# Reshaping a minibinder for ribosomal protein bL21

The target was large ribosomal subunit protein bL21 from Nitratidesulfovibrio vulgaris, and the binder was a helical miniprotein of 78 residues.

Target sequence: MYAIIETGGKQFRVEEGAKIFVEKLVAEAGSEIVIDKVLMLGGGAFSVGAPYVEGAKVTAEVVEHGRGEKLIVFKKWRRNDSRKKQGHRQDFTALKIKAIQA

Starting binder: PSLAEAIRHVIRIAREVGNDEFRDQVRTIERIYRNPNGDIDDDFLRELLEEVVRKFSKDDEELRRRLEEFFEEMRREQ

Here is the predicted structure of the unmutated complex.
Amino acid sequence: MYAIIETGGKQFRVEEGAKIFVEKLVAEAGSEIVIDKVLMLGGGAFSVGAPYVEGAKVTAEVVEHGRGEKLIVFKKWRRNDSRKKQGHRQDFTALKIKAIQA
Amino acid sequence: PSLAEAIRHVIRIAREVGNDEFRDQVRTIERIYRNPNGDIDDDFLRELLEEVVRKFSKDDEELRRRLEEFFEEMRREQ
């Protein structure tokens, strides 16, 4: 059985034991969270939401939080006649999918 | 026809028939299609659309007829 979940405005296909990297969540590493934004279930009981499948939830363990450095953007502020370097960081939360419940 | 075109036509048919639950489920597929993750590809979404179509066609005869016409037309084009 698999699900498509939504978090951080993105969709992820998941099944038990999957590890995914999502937009940073407010939760402690080692804790469990429940994702109820489930767009569909498949590979068993088939359901598609309108937009979310009612009663469906995905339990995940928060493995870690991190910060990836994927892009450095140089920004220039002419107004103050100064230049500033600004790095763009993509904060993430790693989740391990523990259960998918319809 | 492209997956985007198929989704648009299926939604139009759903509105014309008045099957709101089917329409809304196809709109969920469209939402997934518009913001793809690398693990979700067009072949998967085509299969998902076909499964939703099959599910609702069992319980709504007019929807089934309209969708069968549409998909037959698509097959004849190539």
């Amino acid at each position: 059985m698999y699900a498509i979940i939504e978090t951080g405005g993105k969709q992820f296909r998941v099944e038990e034991g999957a590890k995914i990297f999502v937009e940073k969540l407010v939760a402690e590493a080692g804790s469990e969270i429940v994702i109820d934004k489930v767009l569909m279930l498949g590979g068993g009981a088939f359901s598609v939401g309108a937009p979310y499948v009612e009663g469906a939830k995905v339990t995940a363990e928060v493995v870690e939080h991190g910060r990836g450095e994927k892009l450095i953007v140089f920004k220039k502020w002419r107004r103050n006649d100064s230049r500033k370097k600004q790095g763009h960081r993509q904060d993430f939360t790693a989740l391990k999918i523990k259960a998918i419940q319809a | 026809p492209s997956l985007a075109e198929a989704i648009r036509h299926v939604i139009r048919i759903a509105r014309e028939v008045g099957n709101d639950e089917f329409r809304d489920q196809v709109r969920t597929i469209e939402r997934i299609y518009r913001n793809p993750n690398g693990d979700i590809d067009d072949d998967f979404l085509r299969e998902l659309l076909e499964e939703v179509v099959r599910k609702f066609s069992k319980d709504d005869e007019e929807l089934r007829r309209r969708l069968e016409e549409f998909f037959e037309e698509m097959r004849r084009e190539q």

All structures and outcomes here were computed rather than measured, so real binding may differ.

The starting design met the target with its second and third helices and the loop between them. From helix 2, Thr28 and Ile32 lay against a nonpolar patch that included target Ile4, Leu39 and Val48. Binder Gln25 and Thr28 hydrogen-bonded to the backbone of a target loop, and Arg31 formed a salt bridge with target Glu6. The binder's own loop ran along the target strand from Gln11 to Arg13. From helix 3, Phe44 rested on target Tyr2, Ile4 and Arg13, while Leu48, Glu51 and Val52 gathered around target Phe46.

Each step made one replacement in the current lead, the best design up to that point.

## Step 1: Phe44Ala

With Phe44Ala made in the binder, predicted recognition of the target deteriorated. The phenyl ring on helix 3 had covered target Tyr2, Ile4 and Arg13, whereas alanine kept no lasting contact. A methyl group was probably too short to reach these strand residues. The starting design remained the lead.

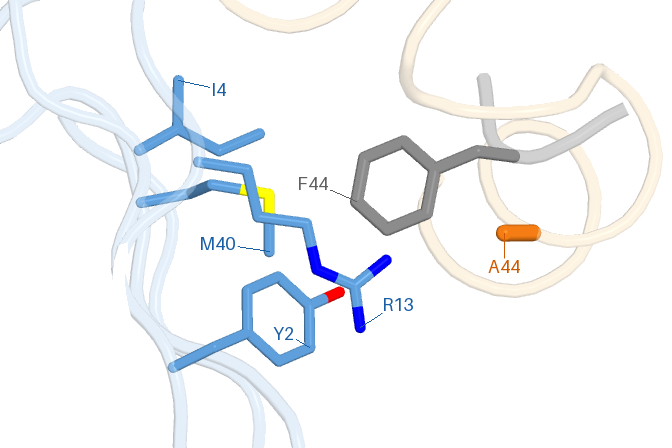
Phe44Ala beside target Tyr2, Ile4, Arg13 and Met40, with the old side chain gray, the new one orange and target residues blue. Here and below, any dashes link polar atoms that lie close in one sampled model; the description keeps to bonds found in a majority of the models.

## Step 2: Ile32Gln

When Ile32Gln was introduced, the prediction was much looser binding. Isoleucine on helix 2 had nestled against target Ile4 and Leu39, but the glutamine variant could not be placed reliably on the target. A polar amide is costly to bury among hydrocarbon side chains, which may explain the loss. Ile32 stayed.

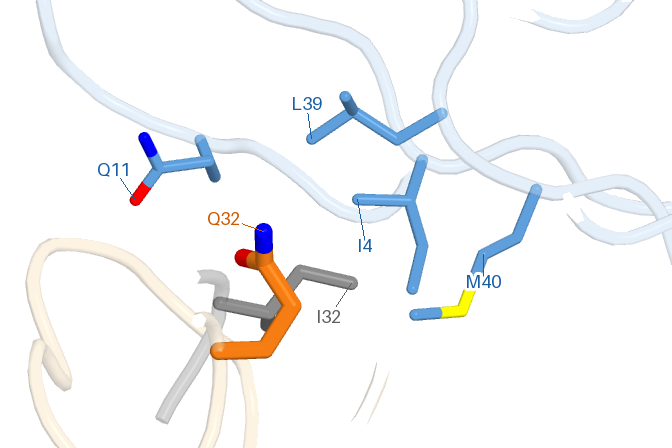
Ile32Gln with target Ile4, Gln11, Leu39 and Met40.

## Step 3: Leu48Ile

Leu48Ile, within the binding region of helix 3, favored modelled binding. Both isomers leaned on target Met40 and Phe46, and elsewhere binder Asn37 lost its contact with target Phe12. These contacts did not explain the gain, though branching nearer the backbone may have given a closer fit. This design became the current lead.

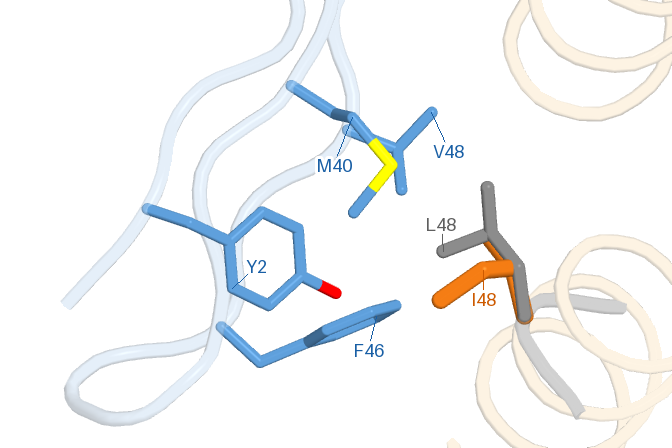
Leu48Ile with target Tyr2, Met40, Phe46 and Val48.

## Step 4: Thr28Ile

Thr28Ile in the binder was expected to lower affinity sharply. Threonine on helix 2 had touched target Leu39, Val48 and Gly49 and hydrogen-bonded to the Gly49 backbone. Isoleucine kept Leu39 and Val48 and reached Pro51, but had no hydroxyl for that bond. Binder Asp24 also left target Ala50, Gln25 lost its bond to the target Val48 backbone, and Val52 parted from that same valine, suggesting a wider disturbance. Thr28 was retained.

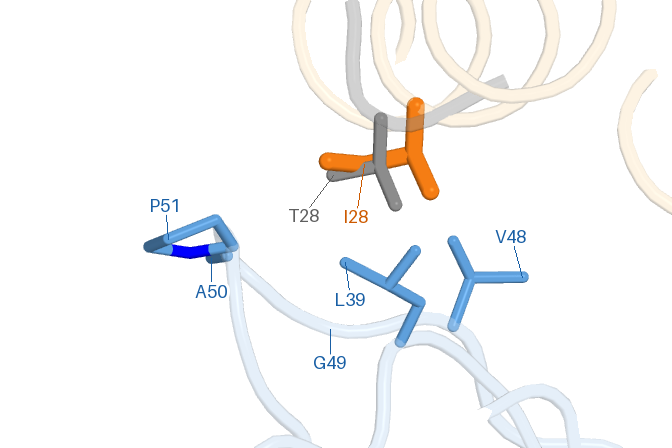
Thr28Ile with target Leu39, Val48, Gly49, Ala50 and Pro51.

## Step 5: Asn37Trp

After Asn37Trp was made in the binder's loop, computed recognition continued essentially unaltered. Asparagine's hydrogen bond to the backbone of target Gln11 gave way to contact between the indole ring and target Lys10. Aromatic rings can lie comfortably along a lysine chain, so one interaction may have offset the other. The lead did not change.

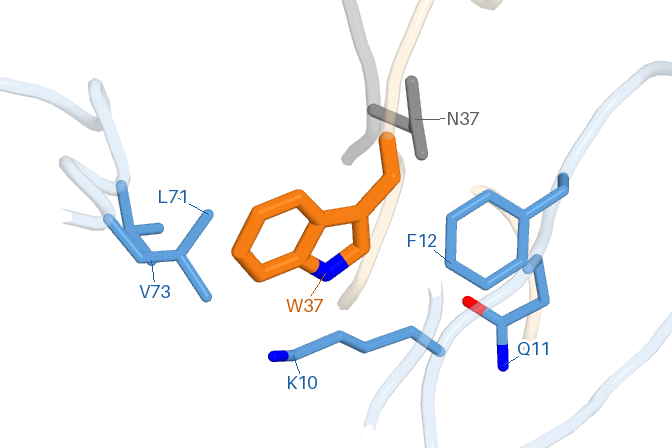
Asn37Trp with target Lys10, Gln11, Phe12, Leu71 and Val73.

## Step 6: Ile32Arg

Introducing Ile32Arg gave far looser predicted binding. As with glutamine, no trustworthy arrangement of the complex emerged. The surface of target Ile4 and Leu39, which isoleucine had covered, offered nothing to compensate a buried charge, and both results suggested that this position needed a nonpolar side chain. The replacement was dropped.

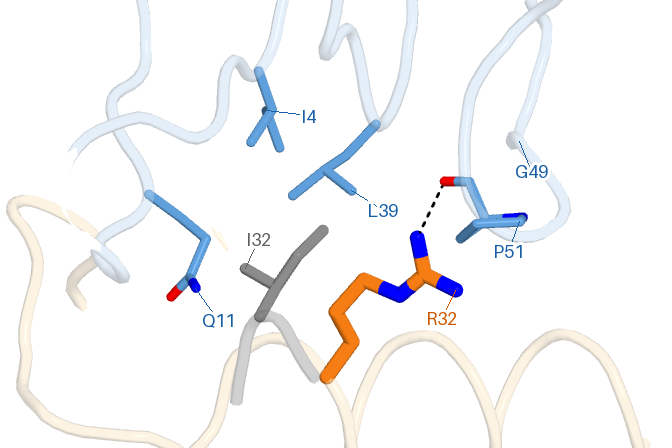
Ile32Arg with target Ile4, Gln11, Leu39, Gly49 and Pro51.

## Step 7: Asn35Met

Asn35Met, in the binder's loop, disfavored binding in the model. In the current lead, asparagine lay against target Gln11, and methionine did the same, so the contacts left the decline unexplained. A small amide may simply have suited this polar neighbor better than a long thioether. Asn35 was kept.

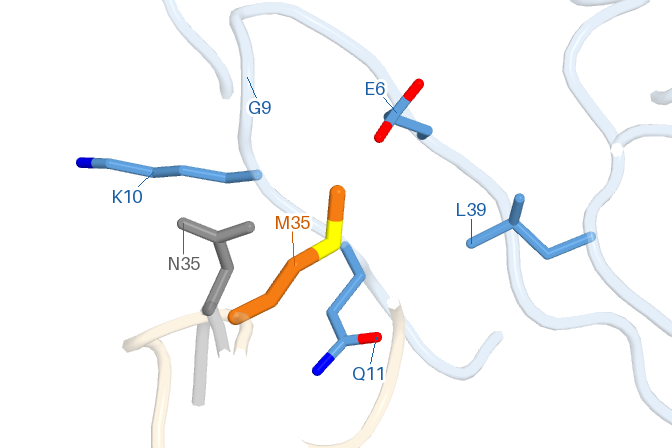
Asn35Met with target Glu6, Gly9, Lys10, Gln11 and Leu39.

## Step 8: Phe44Arg

Phe44Arg in the binder was expected to reduce affinity. Arginine only grazed target Tyr2, giving up the ring's contacts with Ile4 and Arg13, and its charge may have been unwelcome near that target arginine. Taken with the alanine result, this implied that the site wanted a broad nonpolar face, which length alone could not supply. Phe44 stayed.

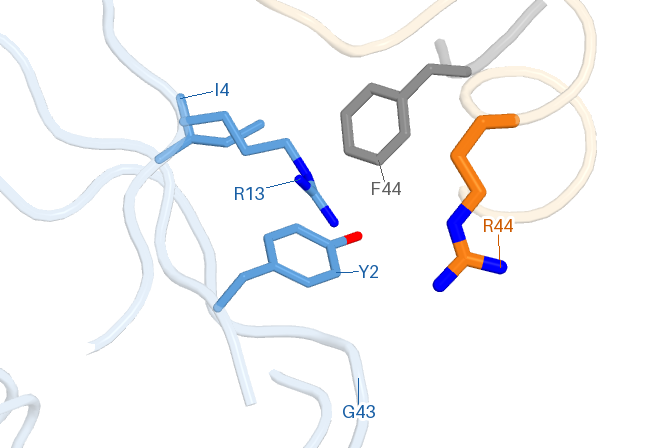
Phe44Arg with target Tyr2, Ile4, Arg13 and Gly43.

## Step 9: Ile48Pro

With Ile48Pro in place, predicted recognition was about the same. Proline preserved the contacts with target Met40 and Phe46, and binder Asn37 regained target Phe12. Its compact hydrocarbon ring apparently served this patch adequately, although proline lacks a backbone NH and usually strains a real helix. The current lead kept Ile48.

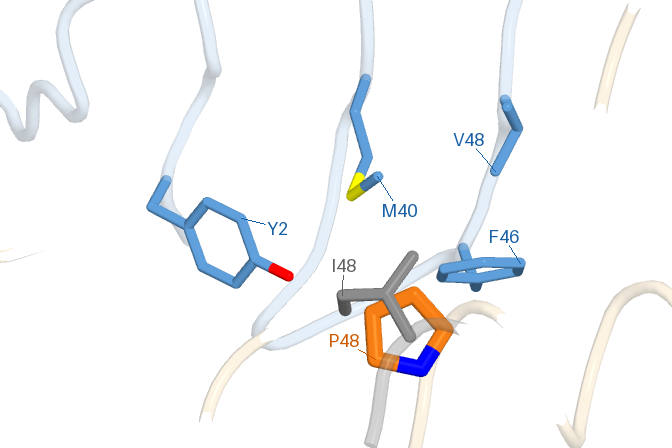
Ile48Pro with target Tyr2, Met40, Phe46 and Val48.

## Step 10: Thr28Leu

When Thr28Leu was introduced, modelled binding became much looser. Leucine touched only target Leu39, abandoning Val48 and the hydrogen bond to Gly49. Binder Asn37 picked up target Lys10, but Asp24 lost target Ala50, Arg31 lost its bond to target Tyr52, and Ile32 lost target Leu39. Once more, a larger residue without a hydroxyl seemed to unsettle helix 2, and it was not adopted.

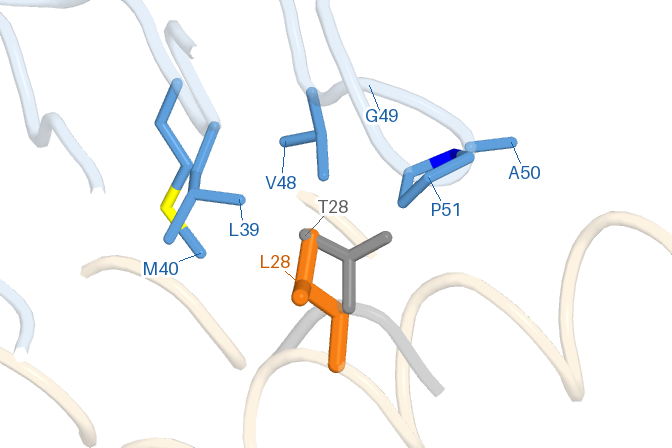
Thr28Leu with target Leu39, Met40, Val48, Gly49, Ala50 and Pro51.

## Step 11: Asn37Asp

Asn37Asp, in the binder's loop, had a roughly neutral influence on predicted binding. Aspartate lost the hydrogen bond to the target Gln11 backbone and merely brushed target Lys10, without forming a salt bridge. Since tryptophan had also been tolerated, that bond appeared dispensable. The lead stood.

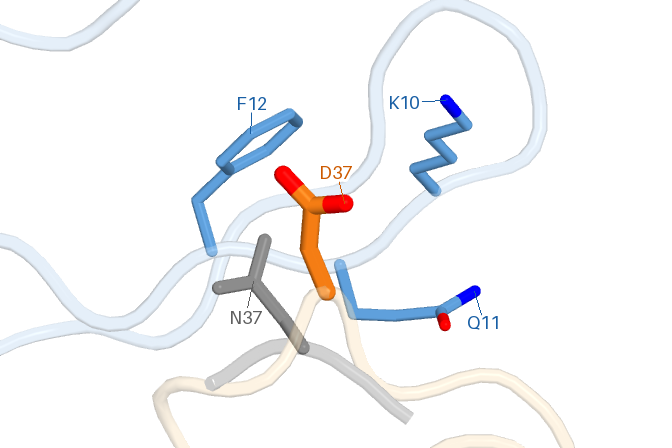
Asn37Asp with target Lys10, Gln11 and Phe12.

## Step 12: Asp24Asn

Asp24Asn in the binder was expected to leave affinity largely intact. Both residues rested against target Ala50 from helix 2, and binder Asn37 again met target Phe12. The two side chains are similar in shape, and a contact with alanine probably had little use for the charge. Asp24 remained.

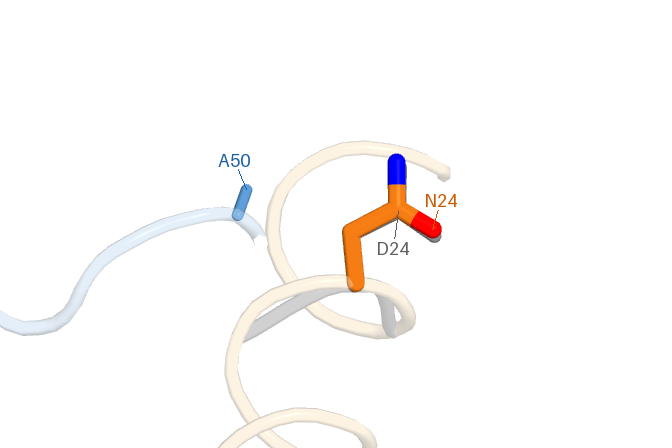
Asp24Asn with target Ala50.

## Step 13: Thr28Ala

Once Thr28Ala was made, computed recognition deteriorated steeply. Alanine only skimmed target Val48 and Gly49, with no hydrogen bond, and the Asp24 and Arg31 links to target Ala50 and Tyr52 disappeared. New contacts from binder Ile32, Asn35 and Asn37 to target Gln11, Gly9 and Lys10, respectively, did not compensate.

Excess bulk could not explain this result. Isoleucine, leucine and alanine all lacked the hydroxyl, making the bond to Gly49 the likeliest common cause. Thr28 was kept.

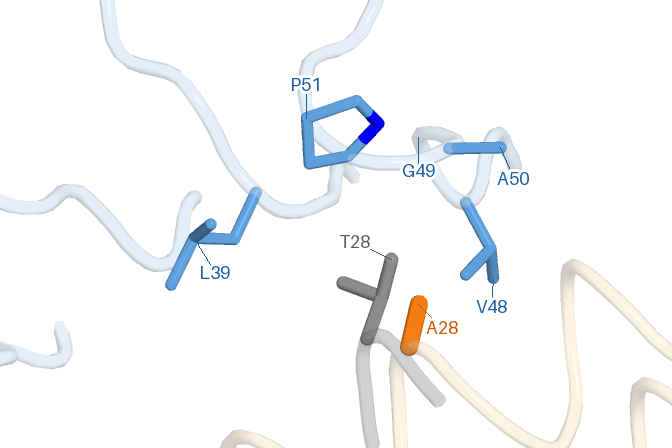
Thr28Ala with target Leu39, Val48, Gly49, Ala50 and Pro51.

## Step 14: Arg31Tyr

Introducing Arg31Tyr on helix 2 left predicted binding about steady. Arginine had made a salt bridge with target Glu6 and a hydrogen bond to target Tyr52. Tyrosine instead hydrogen-bonded to Glu6 and lay against both Glu6 and Leu39. A neutral donor with added nonpolar contact seemed a fair substitute for the charge pair, but Arg31 stayed in the lead.

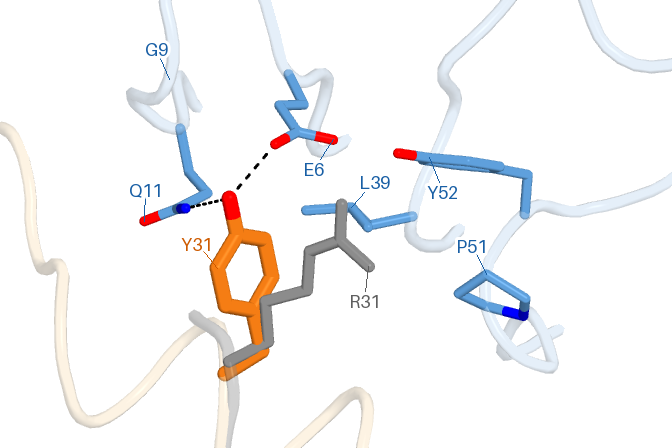
Arg31Tyr with target Glu6, Gly9, Gln11, Leu39, Pro51 and Tyr52.

## Step 15: Ile32Phe

Ile32Phe, within the binding region, disfavored modelled binding, though less than the polar replacements there. The ring kept target Ile4 and Leu39 and added Met40. Binder Pro36 gained target Lys10 and Phe12, and Asn37 also reached Phe12, but Arg31 lost its bond to target Tyr52. The nonpolar character probably suited the site while the bulk shifted the binder. Ile32 was retained.

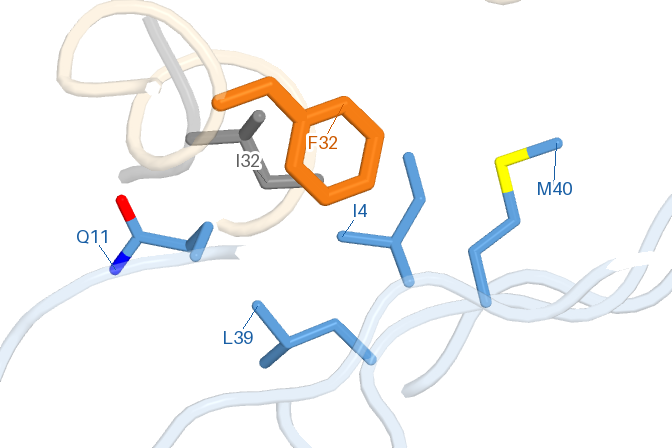
Ile32Phe with target Ile4, Gln11, Leu39 and Met40.

## Step 16: Lys55Arg

Lys55Arg in the binder was expected to raise affinity. Lysine on helix 3 had made no persistent contact with the target, whereas arginine settled against target Phe46. Its flat guanidinium group can stack on an aromatic ring, which plausibly extended the interface without changing the charge. This design, still carrying Ile48, became the current lead.

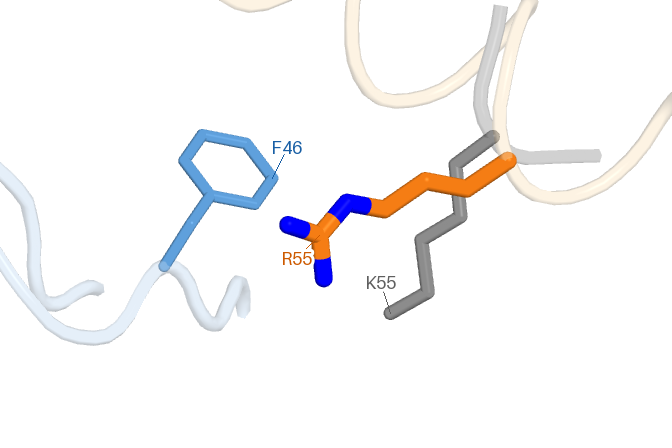
Lys55Arg with target Phe46.

## Step 17: Gly38Leu

With Gly38Leu made in the binder's loop, predicted recognition declined. Glycine had no stable contact, while leucine reached target Ile4, Gln11 and Phe12. However, binder Thr28 lost its close fit against target Gly49, Ile32 left target Leu39, and Asn37 lost its bond to the target Gln11 backbone. The added side chain may have displaced its neighbors, or the loop may have needed glycine's flexibility. Gly38 stayed.

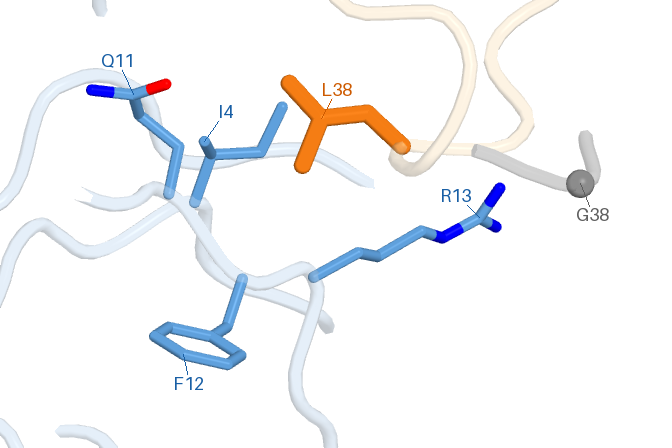
Gly38Leu with target Ile4, Gln11, Phe12 and Arg13, with the old binder laid onto the new pose.

## The resulting design

The best design carried Leu48Ile and Lys55Arg. Together they gave far better predicted binding than the start, with a confidently modelled interface.

Final binder: PSLAEAIRHVIRIAREVGNDEFRDQVRTIERIYRNPNGDIDDDFLREILEEVVRRFSKDDEELRRRLEEFFEEMRREQ

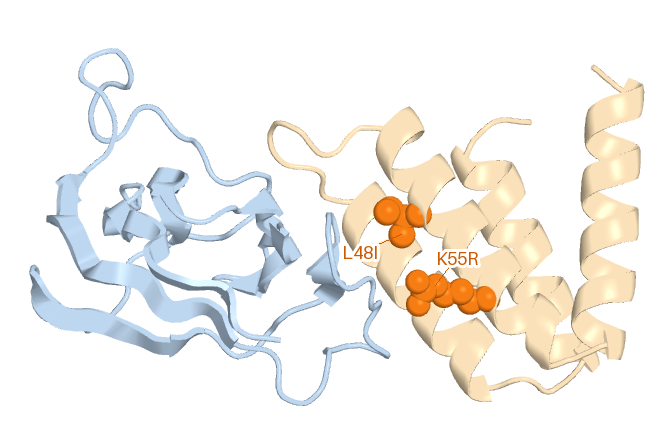
The whole final complex, with the target pale blue, the binder pale orange and the side chains that differ from the start as orange spheres.

## What the target wanted

The predictions favored an interface anchored by binder positions 28, 32 and 44. Position 28 called for threonine, with its hydroxyl bonded to the backbone of target Gly49. Position 32 needed a moderately sized nonpolar side chain, isoleucine, against target Ile4 and Leu39. Position 44 preferred phenylalanine's broad ring over target Tyr2, Ile4 and Arg13.

The computed gains came around target Phe46, from a compact nonpolar residue at binder position 48 and arginine at 55. Binder positions 24 and 37 tolerated the changes tried, and position 31 accepted either arginine or tyrosine as a partner for target Glu6.

The predictions argued against removing the hydroxyl at 28, placing polar, charged or bulky residues at 32, and putting small or charged ones at 44. In the binder's loop, they favored keeping Asn35 and Gly38 over larger nonpolar side chains, even when the added bulk made new contacts.